The target, an archaeal 2-phospho-L-lactate guanylyltransferase: MKILIPFDGRNPKTRLSQTLSPEERSEFSAAMLEDVLDAIPSDSLDPEVVTTEPFDRDPGVETSTSSEPLNSVVNSYIDSTVPVAVVMADLPLIRTEQVERLLETPGDVVLAPGIGGGTNALVVRNQSFSVDYHGVSVRDHQRIARNRGLSTTKVDSYRLGLDVDEPSDLIEVLLHSSGRAADWLESNGFEIVEPGGRPTVARESD

The starting design, an 81-residue minibinder: GEISPEEAEELEAVYFAVLGILKVMEENGISENSEAFQQLLRVLKILKRDIKEYRRRNRDRDRDNDRDRWRDRDRDRDRDR

Folding the sequences together gives this model.
Amino acid sequence: MKILIPFDGRNPKTRLSQTLSPEERSEFSAAMLEDVLDAIPSDSLDPEVVTTEPFDRDPGVETSTSSEPLNSVVNSYIDSTVPVAVVMADLPLIRTEQVERLLETPGDVVLAPGIGGGTNALVVRNQSFSVDYHGVSVRDHQRIARNRGLSTTKVDSYRLGLDVDEPSDLIEVLLHSSGRAADWLESNGFEIVEPGGRPTVARESD
Amino acid sequence: GEISPEEAEELEAVYFAVLGILKVMEENGISENSEAFQQLLRVLKILKRDIKEYRRRNRDRDRDNDRDRWRDRDRDRDRDR
């Protein structure tokens, strides 16, 4: 099965700009991409990283670059190839178990919602579907499928549901992951602290 | 609904407690597909949604009008030169 992993190599994760420099945001986003790729066995599946500009790292899988909007890129794959899956690159907690659960769940359109209501992953098995990625896109994708007479199934998972987008998400990476994104945070001075008994993330820089 | 700063702090404390329970359950081999895990996941999602809604409203109240909000969004979209 073709699995698309969209990756913005240009100026990723600007909501982390209060915490991470532009170079650090690039490194951390790449570490999260590697965590997602590590969850996808490339010997049995067909992962492809799709980037907005040439990627200066080697992800070890097929990579393509496109200047088209994300919707257009994904919809062109749906038009030519089903089944096709899309897994976002900022899901550093996922494991192979979550990928397998996603791909084994039946339905014309399988949706893995983000905790905030976005579409963190999906599987499309019918060429009549099209994606429309916006902020709270899970409901929009359900509506698109319904209006076209397609079935939808949701995969509710904490590990698929946690996209890392803002500083408050970093603690969940450190608490629930031992992957490359977590290692990157630790190597860059991030640690969990519990002032007043509440866990939060602090940074030992300098 | 509308929650107070004190209520928001309490919800955040409960959020991290639930997250800690999920971590312990996982460490003890409880599948995330289990009914118990799924029930706690639903609670976690509700708490995170309510906390994010509180933070969003307080950012909007603390800022000069829509201009600051549009600048943040424009930065996410405007990175080509």
């Amino acid at each position: 099965m073709k699995i698309l992993i969209p990756f913005d190599g240009r100026n990723p994760k600007t909501r982390l700009s209060q915490t991470l420099s532009p170079e650090e945001r690039s490194e951390f986003s790449a570490a999260m991409l590697e965590d997602v790729l590590d969850a996808i066995p490339s010997d049995s599946l067909d992962p492809e990283v799709v980037t907005t500009e040439p990627f200066d790292r080697d992800p070890g899988v097929e990579t393509s670059t496109s200047s088209e909007p994300l919707n257009s890129v994904v919809n062109s794959y749906i038009d030519s190839t089903v089944p096709v899956a899309v897994v976002m690159a900022d899901l550093p907690l996922i494991r192979t178990e979550q990928v397998e659960r996603l791909l084994e769940t039946p339905g014309d359109v399988v949706l893995a919602p983000g905790i905030g209501g976005g579409t963190n992953a999906l599987v499309v098995r019918n060429q009549s579907f099209s994606v429309d990625y916006h902020g709270v896109s899970v409901r929009d994708h359900q509506r698109i499928a319904r209006n076209r007479g397609l079935s939808t199934t949701k995969v509710d998972s904490y590990r698929l549901g946690l996209d890392v987008d803002e500083p408050s998400d970093l603690i969940e990476v450190l608490l629930h992951s031992s992957g490359r994104a977590a290692d990157w945070l630790e190597s860059n001075g991030f640690e969990i602290v519990e002032p007043g008994g509440r866990p939060t993330v602090a940074r030992e820089s300098d | 609904g509308e929650i107070s700063p004190e209520e928001a702090e309490e919800l955040e404390a409960v959020y991290f407690a639930v997250l800690g329970i999920l971590k312990v359950m996982e460490e003890n081999g409880i599948s995330e597909n289990s009914e118990a895990f799924q029930q706690l996941l639903r609670v976690l999602k509700i708490l995170k949604r309510d906390i994010k809604e509180y933070r969003r409203r307080n950012r909007d109240r603390d800022r000069d009008n829509d201009r600051d909000r549009w600048r943040d969004r424009d930065r996410d979209r405007d990175r080509d030169r």

The site combined nonpolar side chains, including target Y158, I171 and P199, with acidic D156, D169 and E172 and several arginines. The binder presented two helices and the loop between them. Helix 1 laid Y15, F16 and L19 against the target, the loop offered hydrogen bonds from E32 and N33, and helix 2 brought leucines to target Y158 and lysines to the acids. Every binding verdict rested on a computed assessment of a predicted structure; nothing was measured. Each variant was made from, and compared with, the incumbent, the best design up to that point.

F16W+K45N was a poorer predicted binder than the starting design. Binder F16 had rested against target I171 and P199, and K45 had formed a salt bridge with target D156. The variant could not be placed reliably, so an oversized ring and a lost charge pair both remained possible causes.

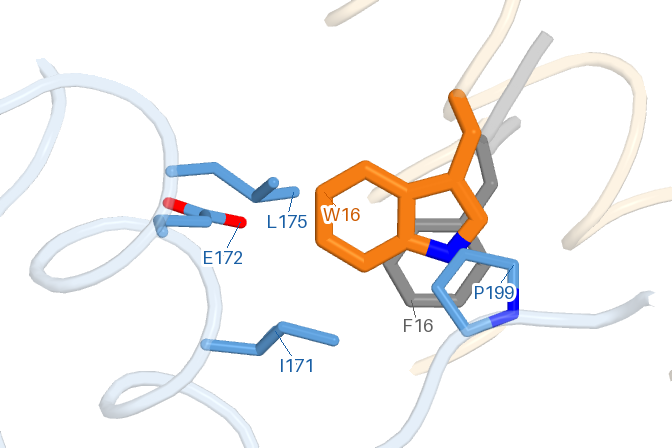
F16W beside target I171, E172, L175 and P199, with the old side chain gray, the new one orange and the target's residues blue. Throughout, dashed lines are the polar contacts of just the one model drawn; the discussion ignores those that don't recur across predictions.

G20D+R77E scored above the starting design and became the incumbent. Neither position had held a stable contact, and afterward D20 merely grazed target L175. The binder shifted, however: its L19 gained packing with target L175 and a backbone hydrogen bond to H176, while its K23 stopped packing against H176. The benefit may have been indirect, and could be assigned to neither substitution alone.

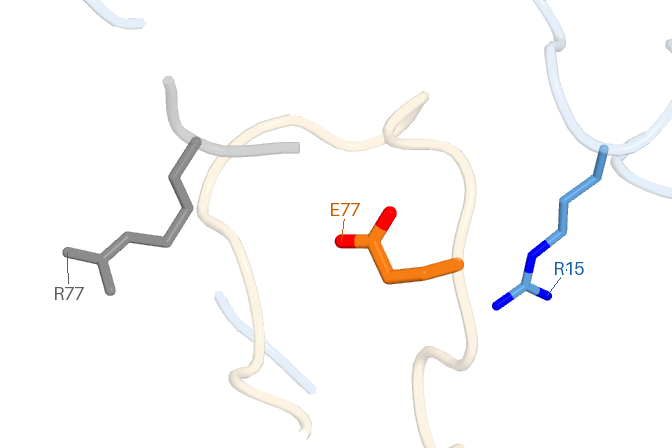
R77E with target R15, the old binder overlaid on the new pose.

E26K+E32R was predicted to diminish binding greatly. Binder E26 had paired with target R159, while E32 had paired with target R101 and hydrogen-bonded to Q98, S157 and the Y158 backbone. No dependable pose emerged for the variant. Reversing both charges in front of arginines probably replaced attraction with repulsion.

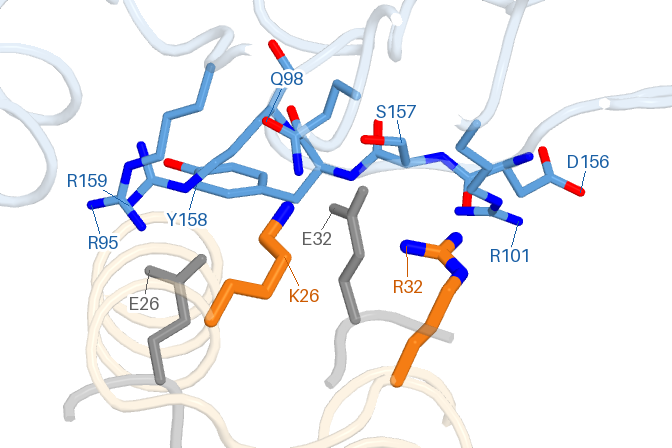
E26K+E32R overlaid on the earlier pose, with target R95, Q98, R101, S157 and R159.

N33D+R69D was computed to be favorable, and both substitutions were kept. Binder N33 had hydrogen-bonded to target R101, which D33 only brushed; position 69 had no lasting contact in either form. In the shifted pose, binder E32 gained packing with target R159 and a hydrogen bond to its backbone. A more negative binder may have suited these arginines.

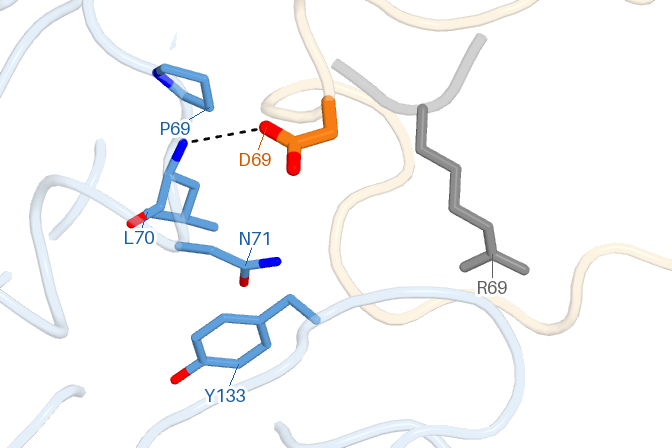
R69D with target P69, L70, N71 and Y133, the old binder overlaid on the new pose.

F37Y gave a better predicted binder and was carried forward. The phenylalanine, on helix 2, had leaned against target Y158; the tyrosine hydrogen-bonded to that residue's backbone. As the pose adjusted, binder F16 reached target L175 and L19 moved its packing from L175 to Y158 and H176, while binder E32 lost its own bond to the Y158 backbone. This lone substitution suggested that the added hydroxyl had found a useful polar partner.

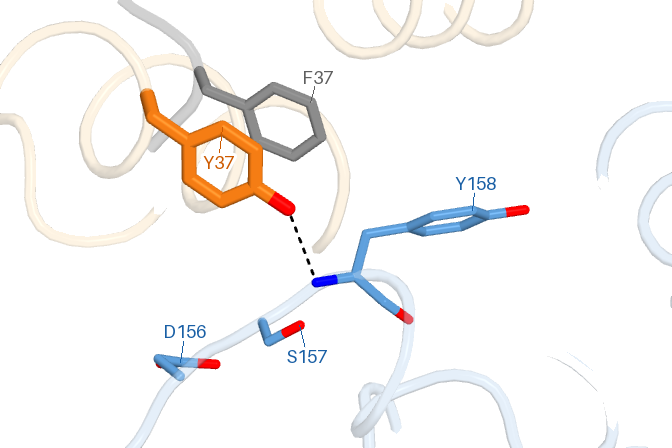
F37Y beside target D156, S157 and Y158.

Q38M+L44F scored level with the incumbent, which stayed. On helix 2, methionine gave up the hydrogen bond from Q38 to the backbone of target D156, while F44 kept the leucine's contact with target Y158 and also reached I115. Extra packing may have offset the polar loss.

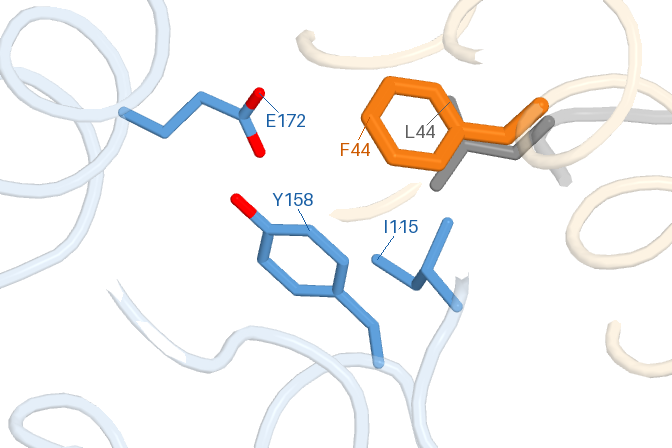
L44F among target I115, Y158 and E172.

D74H+D76E left predicted binding about the same and was set aside. Both positions lay near the binder's C terminus and had lacked stable contacts. H74 only skimmed target Y133 and H134, and E76 found no partner.

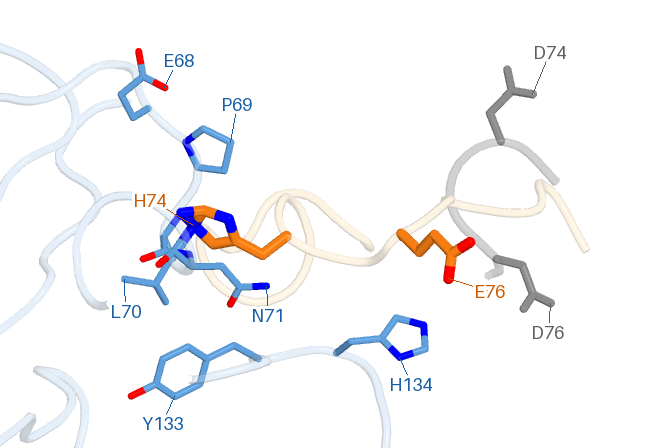
D74H+D76E with target P69, L70, Y133 and H134, the old binder overlaid on the new pose.

K52R was computed to be neutral and was not adopted. The pose moved, but arginine, like lysine, formed a salt bridge from helix 2 to target D169. The shared positive charge seemed to matter more than the shape of the group carrying it.

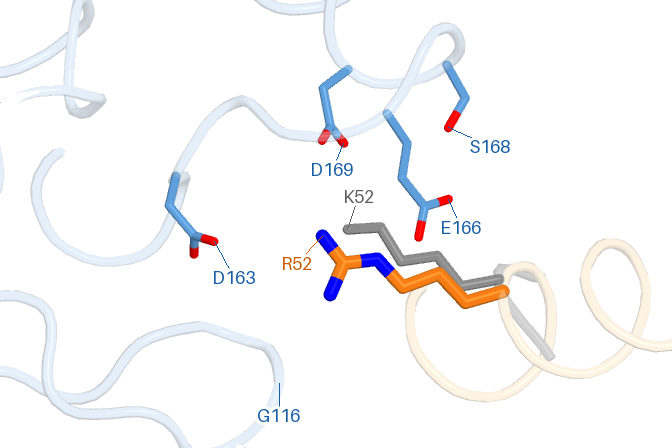
K52R beside target D163, E166, S168 and D169.

With F16Y+D74H, the design was about as likely to bind, by the model, and the incumbent stood. Y16 covered target I171, L175 and P199 just as phenylalanine had, so this patch apparently tolerated a hydroxyl. H74 held no contact, and a new salt bridge from binder K52 to target E166 brought no evident gain.

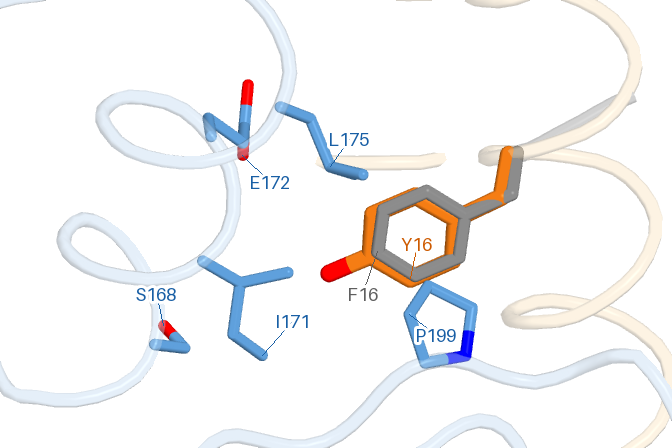
F16Y beside target I171, E172, L175 and P199.

D74H alone also scored about even and was not kept. The histidine lightly touched target L70, where aspartate had made no stable contact, consistent with a position outside the working interface.

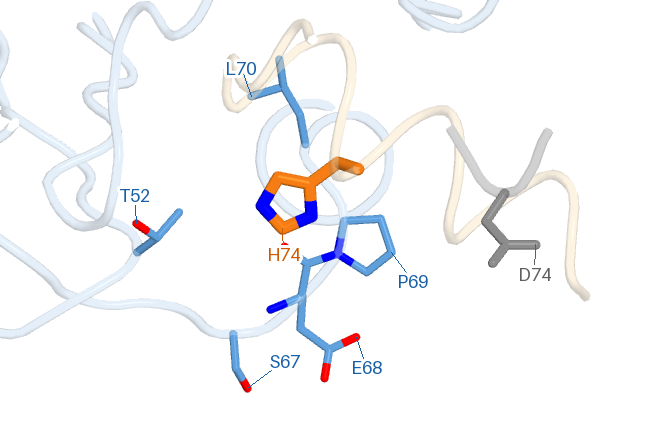
D74H with target E68, P69 and L70, the old binder overlaid on the new pose.

Y15D+L44F scored below the incumbent. Binder Y15 had both lain against target E172 and hydrogen-bonded to it; D15 did neither, and its charge could have repelled the glutamate. In the altered pose, F44 met target I115 and L162 instead of Y158. Because L44F had been tolerated in another pair, the lost tyrosine was the likelier cause, though it was not isolated.

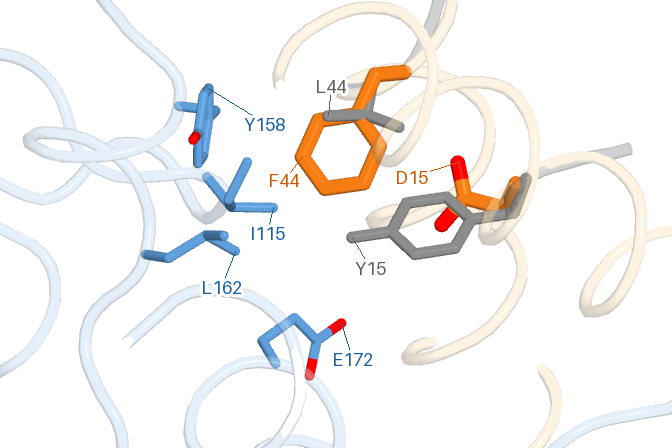
Y15D+L44F among target I115, Y158, L162 and E172.

D74H+R75G made no appreciable difference to predicted binding and was dropped. Neither position, at the end of helix 2, engaged the target before or after. The salt bridge from binder R59 to target E166 disappeared, suggesting that it was dispensable.

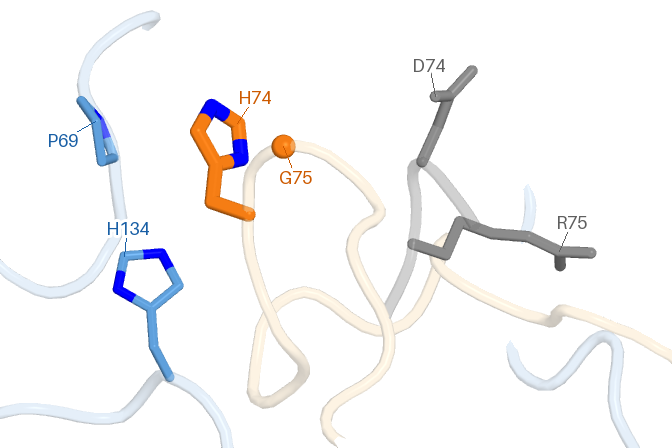
D74H+R75G with target P69 and H134, the old binder overlaid on the new pose.

K52R+R73P was neither a better nor a poorer predicted binder, leaving the incumbent in place. Despite a shift in pose, R52 again preserved the pairing with target D169. Proline usually disrupts a helix, but position 73 lay late in helix 2 and had no target partner, which may have limited the cost.

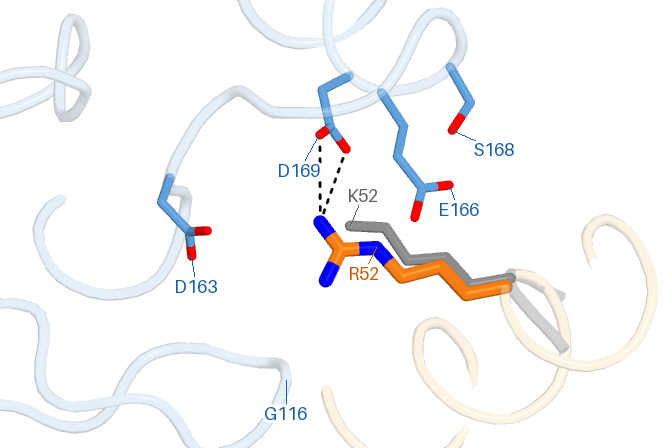
K52R with target G116, D163, E166, S168 and D169.

D33S scored on a par with the incumbent and was not retained. In the incumbent, loop residue D33 had come to form a salt bridge with target R101; serine made only glancing contact, and the pose shifted. That bridge therefore seemed unnecessary, a caution against crediting it for the earlier gain from N33D+R69D.

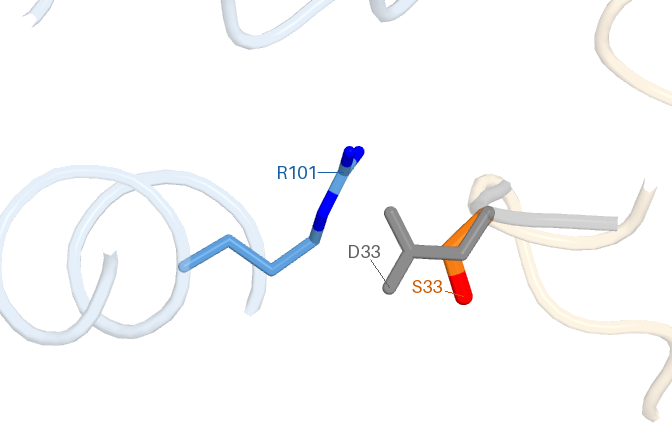
D33S beside target R101.

Q38S+L41E was computed to be unfavorable. The shorter S38 lost the hydrogen bond to the backbone of target D156. Binder L41 had nestled against target D156, S157 and Y158; E41 kept the latter two and hydrogen-bonded to the Y158 backbone, while binder E32 let go of target S157. Burying a carboxylate near target D156 may have cost more than the new bond returned.

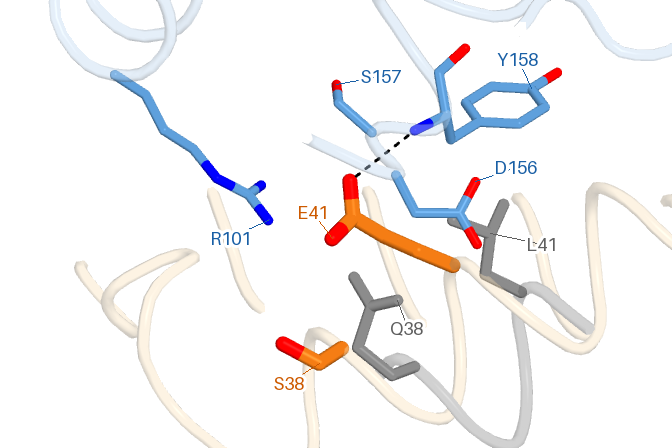
Q38S+L41E among target R101, D156, S157 and Y158.

L19I+E32T made the design less likely to bind, by the model. I19 retained the leucine's partners and added target L162. T32 replaced the salt bridge to target R101 with a hydrogen bond and lost the bonds to Q98 and S157. As the pose moved, binder Y15 left target E172 and F16 left L175. Either a looser loop or the β-branched isoleucine could have unsettled helix 1.

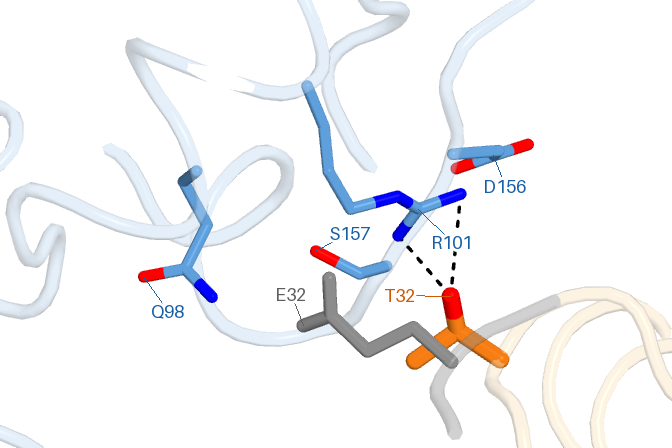
E32T beside target Q98, R101, D156 and S157.

Y15N+F16L was predicted to diminish binding. N15 scarcely reached target E172, the tyrosine's partner, and L16 kept target I171 and P199 but lost L175 in a shifted pose. The smaller side chains probably covered this surface less well than the two aromatic rings, although their separate shares were unknown.

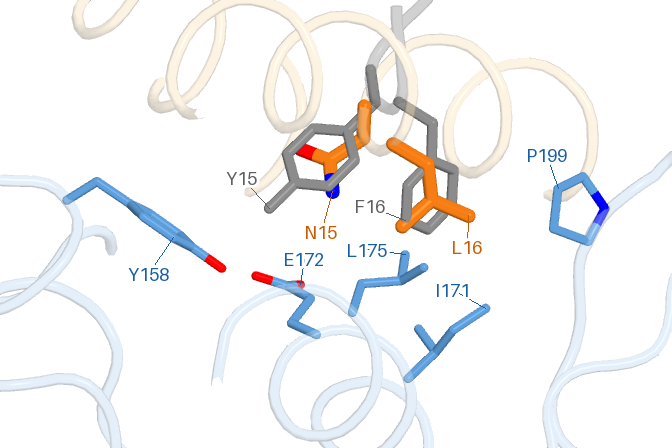
Y15N+F16L among target Y158, I171, E172, L175 and P199.

The best design overall carried G20D+N33D+F37Y+R69D+R77E. It was a far better predicted binder than the start, with a confidently modelled interface.

Its sequence: GEISPEEAEELEAVYFAVLDILKVMEENGISEDSEAYQQLLRVLKILKRDIKEYRRRNRDRDRDNDRDDWRDRDRDEDRDR

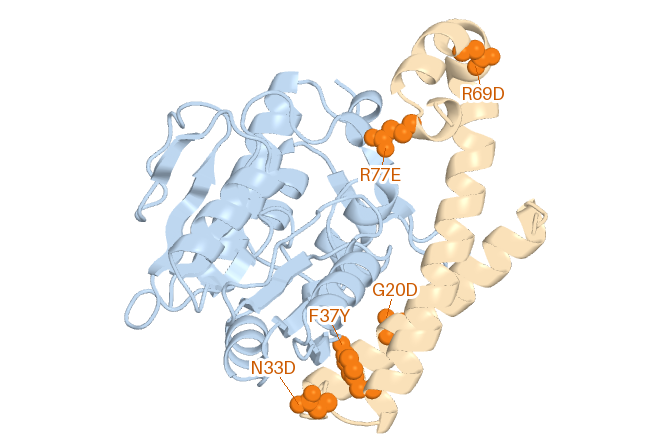
The whole final complex, with the target pale blue, the binder pale orange and the side chains that differ from the start as orange spheres.

The predictions favored a binder with an aromatic and aliphatic center. On helix 1, that meant Y15 against target E172, phenylalanine or tyrosine at 16 over target I171, L175 and P199, and L19 against target Y158, E172 and H176. On helix 2, it meant nonpolar residues at 41 and 44 around target Y158, and a tyrosine at 37 to bond with its backbone, the only gain traced to a single substitution.

Around that center they favored complementary charges: glutamates at binder positions 26 and 32 facing target R95, R159 and R101, and positive residues at 45, 48 and 52 facing target D156, D169 and E172. Binder position 33 accepted aspartate or serine, and changes from 73 to 76 mattered little. The changes to avoid, each seen only within a pair of substitutions, were reversing the charges at 26 and 32, shrinking the rings at 15 and 16, tryptophan at 16 with loss of the lysine at 45, isoleucine at 19 with threonine at 32, and an acid at 41 with serine at 38.